# Designing a nanobody against a Coccidioides inhibitor I9 domain

The target is the inhibitor I9 domain of the subtilisin-like protease CPC735_003880 from Coccidioides posadasii.

Target sequence: RYIVTLKDGITQEDIEYHKSWVASVHRSNLAAATAAGRPRLETEGIRKFFQIHKMNAYSGAFDDQTAEDIRRNPYVKSVTPDRKVYLA

Starting nanobody, numbered sequentially along the chain: QVQLQESGGGLVQAGGSLRLSCTTSGFSANDFMVSWFRQAPGEEREFVGRIILLIDSTRYADSVKGRFTISRDNAKNTFYLQMNSLKTEDTAVYYCAADDPRTGETYWGQGTQVTVSS

The predicted pose of the binder on its target:
Amino acid sequence: RYIVTLKDGITQEDIEYHKSWVASVHRSNLAAATAAGRPRLETEGIRKFFQIHKMNAYSGAFDDQTAEDIRRNPYVKSVTPDRKVYLA
Amino acid sequence: QVQLQESGGGLVQAGGSLRLSCTTSGFSANDFMVSWFRQAPGEEREFVGRIILLIDSTRYADSVKGRFTISRDNAKNTFYLQMNSLKTEDTAVYYCAADDPRTGETYWGQGTQVTVSS
């Protein structure tokens, strides 16, 4: 599971485009995994979208390949595993 | 309107090579994901590989990894599937598909037959 943080200043239209793009990429990566015969335990995709002080972010259940593809997307600021996170 | 047309299929001996083309029209390729699938008689359609232009990423099914390569012609909206070290189990109708991320729609070509003889 991963937390994806989007860059500042994106519009609602850009957010909807990004969501659709992520769904497409995730579906393709699941198809590739199925062709390899590997079971997929995390197939849900985007789970929750939230906004904190103008920051746009979402959580999602993705395989590692989909998380890496998302990290390379120009709208994406960061992708981090959804686990214990300490503030410095 | 989005259109895709495959070409380059044919008969080839095992161990040989073949290059398929997917000619696209009616869309800007920068945002689309282009995929190759194949289907043998009596079987379900199988993922072969895909290219994501926005992030310059390719991925292949394990059964073809190291043997097949997807590439594109920058100026001509043509995508290629280079198939090397072909095996009889690669015999199938090969399809290209394009996913439009804005609508969620998938567009398919008509397919091209590849037959690998031993």

All structures and binding outcomes here are computed predictions rather than measurements.

## 1. Arg50Gly and Arg59Leu

Both of these CDR2 arginines hydrogen-bond to target Asn29. Arg50 also forms a salt bridge with target Asp69, while Arg59 lies against target Ala32 and Gln65. After Arg50Gly and Arg59Leu, the binder shows a large loss in predicted affinity relative to the starting design, which remains the running best. The complex cannot be modelled reliably. Losing the polar anchors is a plausible cause, but the substitutions cannot be separated.

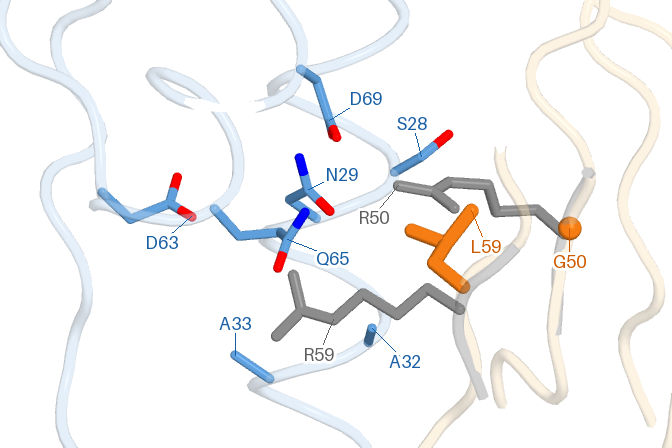
Arg50Gly and Arg59Leu, with old side chains gray, new ones orange, and target residues, including Asn29, Gln65 and Asp69, blue. In every panel, a dashed line is a polar contact in that particular model; some don't hold up in repeat predictions, and the text doesn't count them.

## 2. Asn30Asp and Thr106Asp

Binder Asn30, in CDR1, has no lasting target contact, and Thr106, in CDR3, only grazes target Arg27. Predicted affinity with Asn30Asp and Thr106Asp is compromised, and the pair is dropped. Neither aspartate engages the target. Binder Phe47 and Arg50 gain contacts, but Asp31 loses its hydrogen bond and packing with target Tyr17, which may be the greater cost.

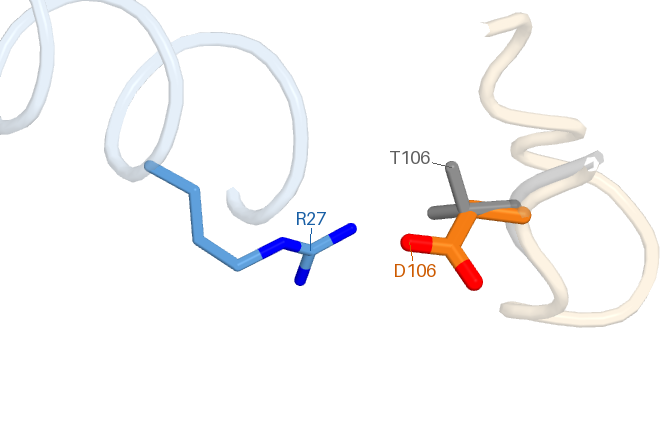
Thr106Asp beside target Arg27.

## 3. Met33Ile

Binder Met33, in CDR1, rests against target Ser28. Once Met33Ile is introduced, predicted binding is neither tighter nor weaker, so methionine stays. The branched isoleucine meets target Ser24 and Val25, a helical turn earlier. With contacts both gained and lost elsewhere, this looks like an even trade.

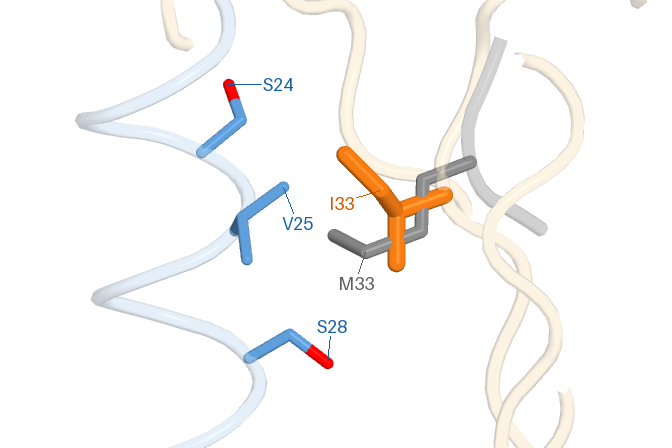
Met33Ile with target Ser24, Val25 and Ser28.

## 4. Asn30Asp, Ser57Gln, Asp99Asn and Thr106Asp

Binder Asp99 forms a salt bridge with target Arg27, which Thr106 brushes. Binder Ser57 skims target Asp69 and Arg72, and Asn30 has no steady partner. With these four substitutions, the binder is predicted to grip about the same, and none is kept. Its Asn99 hydrogen-bonds to target Ser24, Asp106 takes over the bridge to Arg27, and Gln57 lies along target Arg72. The charge pair has moved, perhaps with little net benefit.

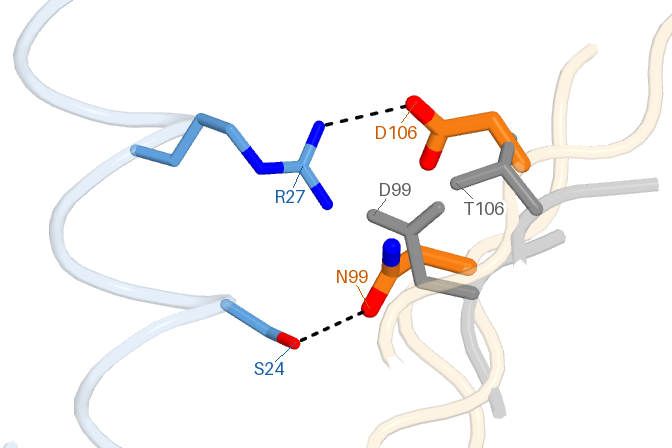
Asp99Asn and Thr106Asp with target Ser24 and Arg27.

## 5. Arg59Lys

Binder Arg59 hydrogen-bonds to the side chain and backbone of target Asn29 and touches Ala32 and Gln65. Against the running best, Arg59Lys is computed to be equivalent, and arginine stays. Lysine keeps the packing and the positive charge without those hydrogen bonds, which suggests they are dispensable.

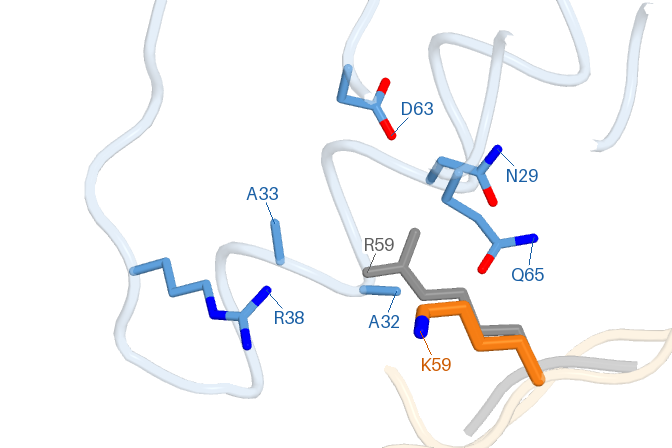
Arg59Lys among target residues including Asn29, Ala32 and Gln65.

## 6. Thr106Asp

Binder Thr106, at the fringe of target Arg27, now changes alone. After Thr106Asp, the binder shows a loss in predicted affinity, and the running best stands. The aspartate finds no steady partner, binder Asp31 again lets go of target Tyr17, and binder Ile55 loses its backbone hydrogen bond to target Arg72. With Asp99 and Asp100 already in CDR3, another negative charge may unsettle the loop.

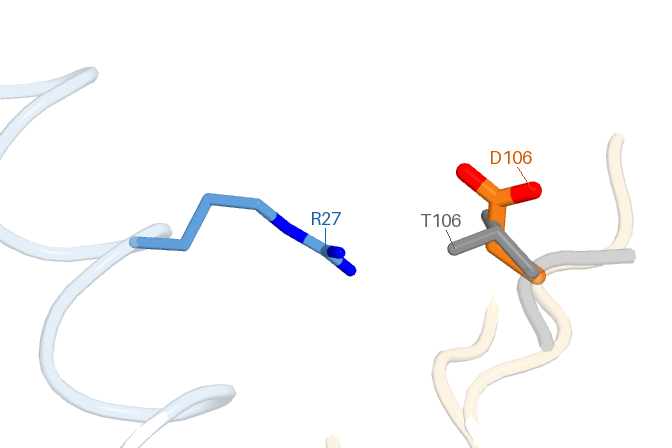
Thr106Asp and target Arg27.

## 7. Met33Ile, Ser57Gln, Asp100Asn and Thr106Asp

Binder Met33 touches target Ser28, Ser57 and Thr106 make only glancing contacts, and Asp100 has no stable partner. Predicted affinity for this combination is improved, and it becomes the running best. Ile33 sits against target Ser24 and Val25, and Gln57 against target Arg72, while Asn100 and Asp106 stay unengaged. The new packing may help, and neutralizing position 100 may offset the charge added at 106, but no single substitution can take the credit.

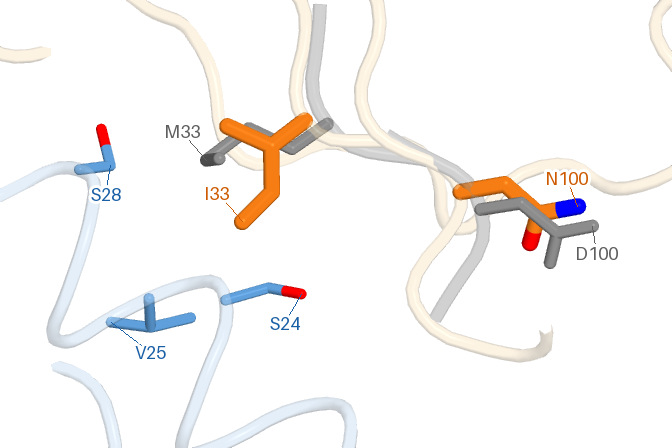
Met33Ile and Asp100Asn, shown with target Ser24, Val25 and Ser28.

## 8. Asp99Asn

In the new running best, binder Asp99 hydrogen-bonds to target Ser24 and pairs with target Arg27. Once Asp99Asn is introduced, the nanobody is predicted to bind more tightly, and the substitution is carried forward. The amide keeps the Ser24 bond, and binder Asp106 now forms the salt bridge with Arg27. The two carboxylates were probably competing for one arginine, whereas now each position has its own partner.

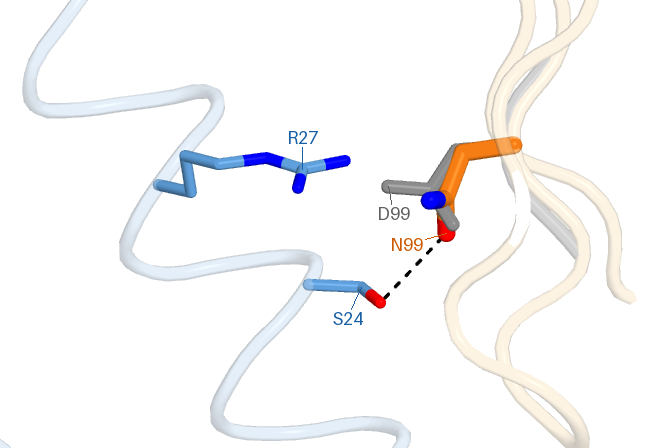
Asp99Asn with target Ser24 and Arg27.

## 9. Leu54Arg, Asn99Trp, Pro101Gln and Gly104Tyr

Binder Leu54 nestles against target Trp21 and Pro74, and Asn99 bonds to target Ser24. Binder Pro101 also touches Trp21 and makes a backbone hydrogen bond to target Ser20, while Gly104 skirts target Ser20 and Arg27. With these substitutions, the binder is predicted to grip far worse, and all are discarded. No dependable binding geometry emerges. A charge on the hydrophobic patch and extra bulk in CDR3 are both plausible causes.

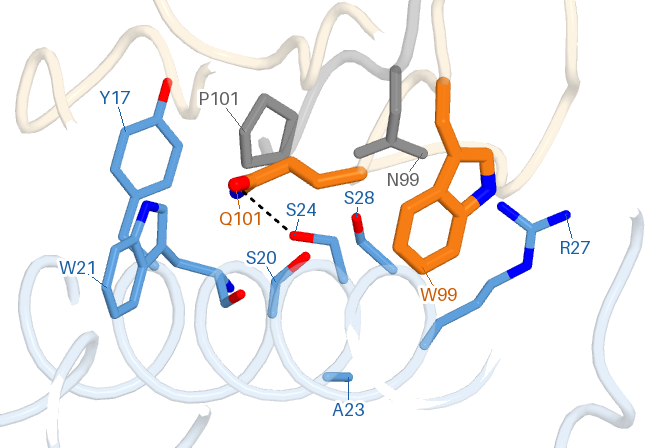
Pro101Gln and Asn99Trp with target residues including Ser20, Trp21, Ser24 and Arg27.

## 10. Leu54Tyr and Arg59His

Binder Leu54 contacts target Trp21 and Pro74, and Arg59 reaches target Asn29, Ala32 and Gln65. Against the running best, Leu54Tyr with Arg59His is computed to be far worse, so neither is kept. The tyrosine adds contact with target Tyr17, and the histidine hydrogen-bonds to target Asp69. However, binder Arg50 loses its salt bridge to Asp69, and binder Ile52 leaves Trp21. The new rings seem to gain their contacts at the expense of more valuable ones.

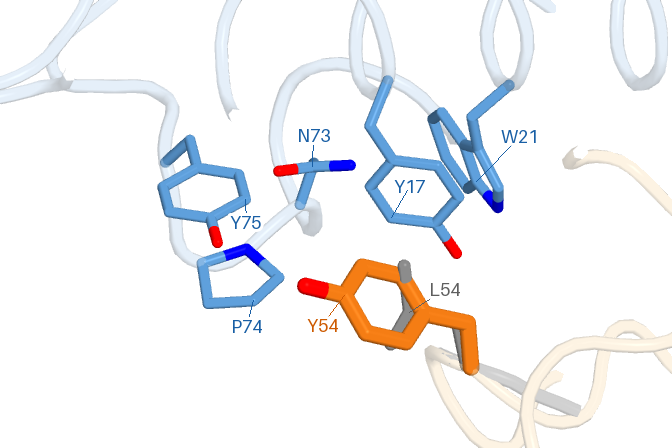
Leu54Tyr with target residues including Tyr17, Trp21 and Pro74.

## 11. Asn30Asp and Phe32Tyr

Neither Asn30 nor Phe32, in the binder's CDR1, touches the target consistently. After Asn30Asp and Phe32Tyr, the binder shows a slight gain in predicted affinity and becomes the running best. The new side chains are no more engaged than the old, although target Tyr17 trades packing with binder Asp31 for packing with Pro101. The contacts do not really explain this small gain.

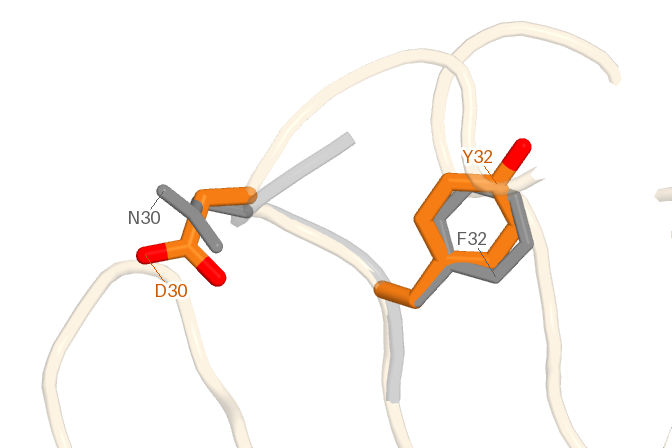
Asn30Asp and Phe32Tyr, with no target residue near enough to be drawn.

## 12. Ile52Trp, Pro101Phe, Arg102Val and Gly104Asn

Binder Ile52 fits against target Trp21, Val25 and Asp69. In CDR3, Pro101 meets target Tyr17, Ser20 and Trp21, Arg102 leans on Tyr17, and Gly104 grazes the same helix. Predicted affinity for this design is severely compromised, and the running best is unchanged. The binder's placement becomes uncertain. Large aromatics at 52 and 101 probably overfill the space around Trp21, though the other substitutions may contribute.

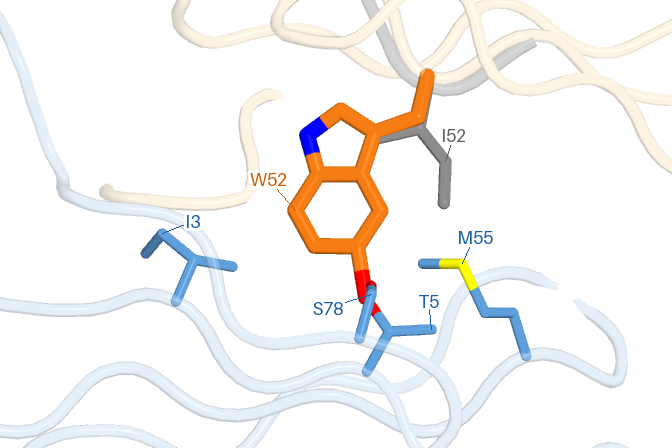
Ile52Trp, with the old binder laid onto the new pose, near target Ile3, Thr5, Met55 and Ser78.

## 13. Ile52Leu, Gln57Ser, Pro101Phe and Asp106Thr

Binder Ile52 and Pro101 both touch target Trp21, Gln57 lies along target Arg72, and Asp106 pairs with target Arg27. Once these substitutions are introduced, the nanobody is predicted to be a far weaker binder, and they are set aside. Again there is no trustworthy structure to read. Every design that replaces Pro101 fares this way, hinting that its compact, rigid ring matters, but it is never changed alone.

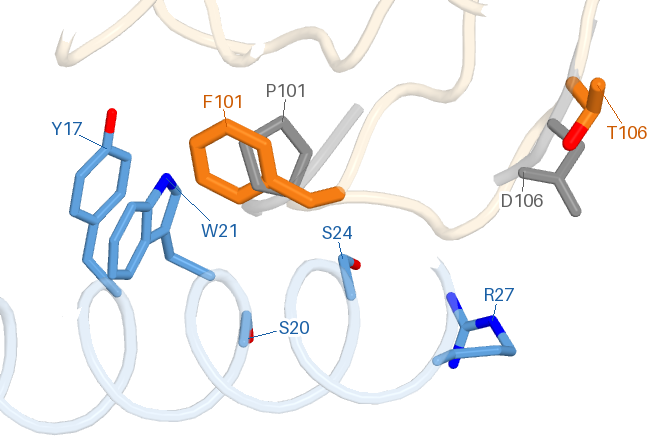
Pro101Phe and Asp106Thr with target residues including Tyr17, Trp21 and Arg27.

## 14. Arg59Met and Gly104Asp

Binder Arg59 bonds to target Asn29 and rests on Ala32 and Gln65, while Gly104 lightly touches target Ser20, Ser24 and Arg27. With Arg59Met and Gly104Asp, the binder is predicted to grip slightly worse, and neither is retained. Methionine keeps only the Gln65 contact. Asp104 forms salt bridges with target Arg27 and Arg38, but binder Asp106 loses its own, so acids may once more be competing for Arg27.

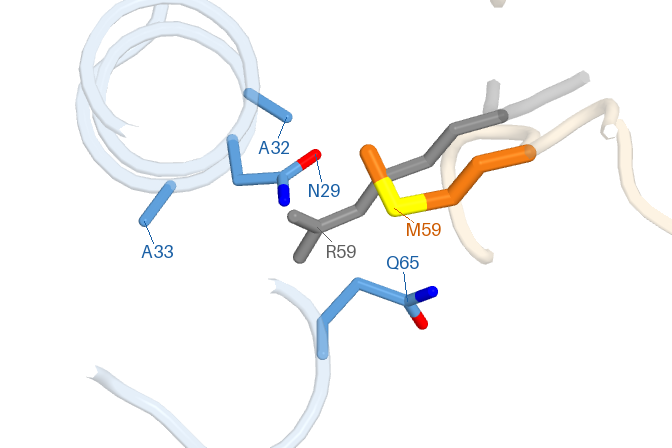
Arg59Met with target Asn29, Ala32, Ala33 and Gln65.

## 15. Gln57Ser and Asn99His

Binder Gln57 lies against target Arg72, and Asn99 hydrogen-bonds to target Ser24. Against the running best, Gln57Ser with Asn99His is computed to be worse and is not adopted. Ser57 hydrogen-bonds to target Asp69, and His99 to target Ser24 and Arg27. Yet binder Pro101 loses target Tyr17 and its backbone bond to Ser20, and now touches Ser24. The larger histidine may displace CDR3, though the serine's share is unknown.

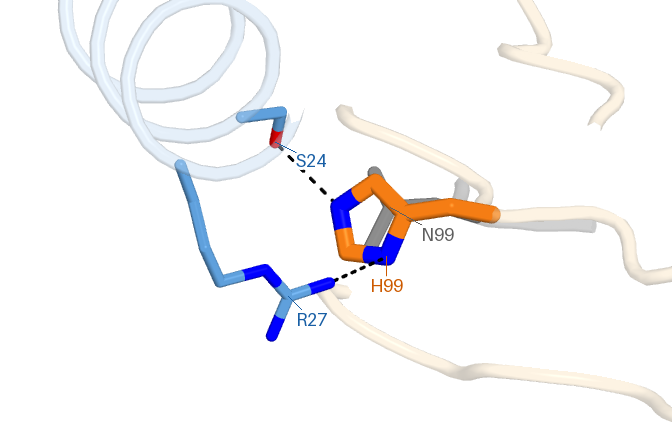
Asn99His with target Ser24 and Arg27.

## The final design and what the target wants

The overall best is design 11, which carries Asn30Asp, Phe32Tyr, Met33Ile, Ser57Gln, Asp99Asn, Asp100Asn and Thr106Asp. It is predicted to bind far better than the starting nanobody, and its interface is modelled with confidence.

Final sequence: QVQLQESGGGLVQAGGSLRLSCTTSGFSADDYIVSWFRQAPGEEREFVGRIILLIDQTRYADSVKGRFTISRDNAKNTFYLQMNSLKTEDTAVYYCAANNPRTGEDYWGQGTQVTVSS

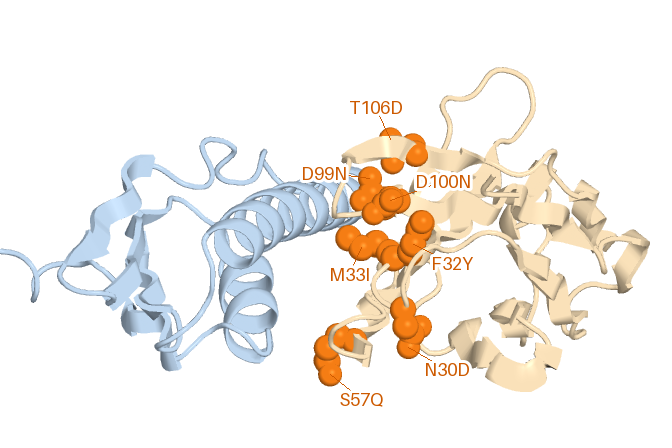
The final complex, with the target pale blue, the binder pale orange, and side chains that differ from the start as orange spheres.

The predictions favor compact hydrophobic side chains around target Trp21 and Val25, supplied by binder Ile52, Leu54, Ile55 and Pro101, along with Ile33, which alone does about as well as methionine. At the edges, binder Asp31 and Arg102 hold target Tyr17, and framework Phe47 covers target Ala31, Ala32 and Ala35.

Among the polar positions, they favor binder Arg50 against target Asn29 and Asp69, a long positive side chain at 59, and, less certainly, Gln57 along target Arg72. The clearest preference is in CDR3: with Asp106 available for target Arg27, a neutral asparagine at 99 is enough to hold target Ser24 and does better than a second acid.

The predictions disfavor crowding acids around Arg27, losing the Arg50 salt bridge, and putting bulky or charged residues against Trp21, although the last two lessons rest on combined substitutions. New contacts seem to help little when they displace established ones.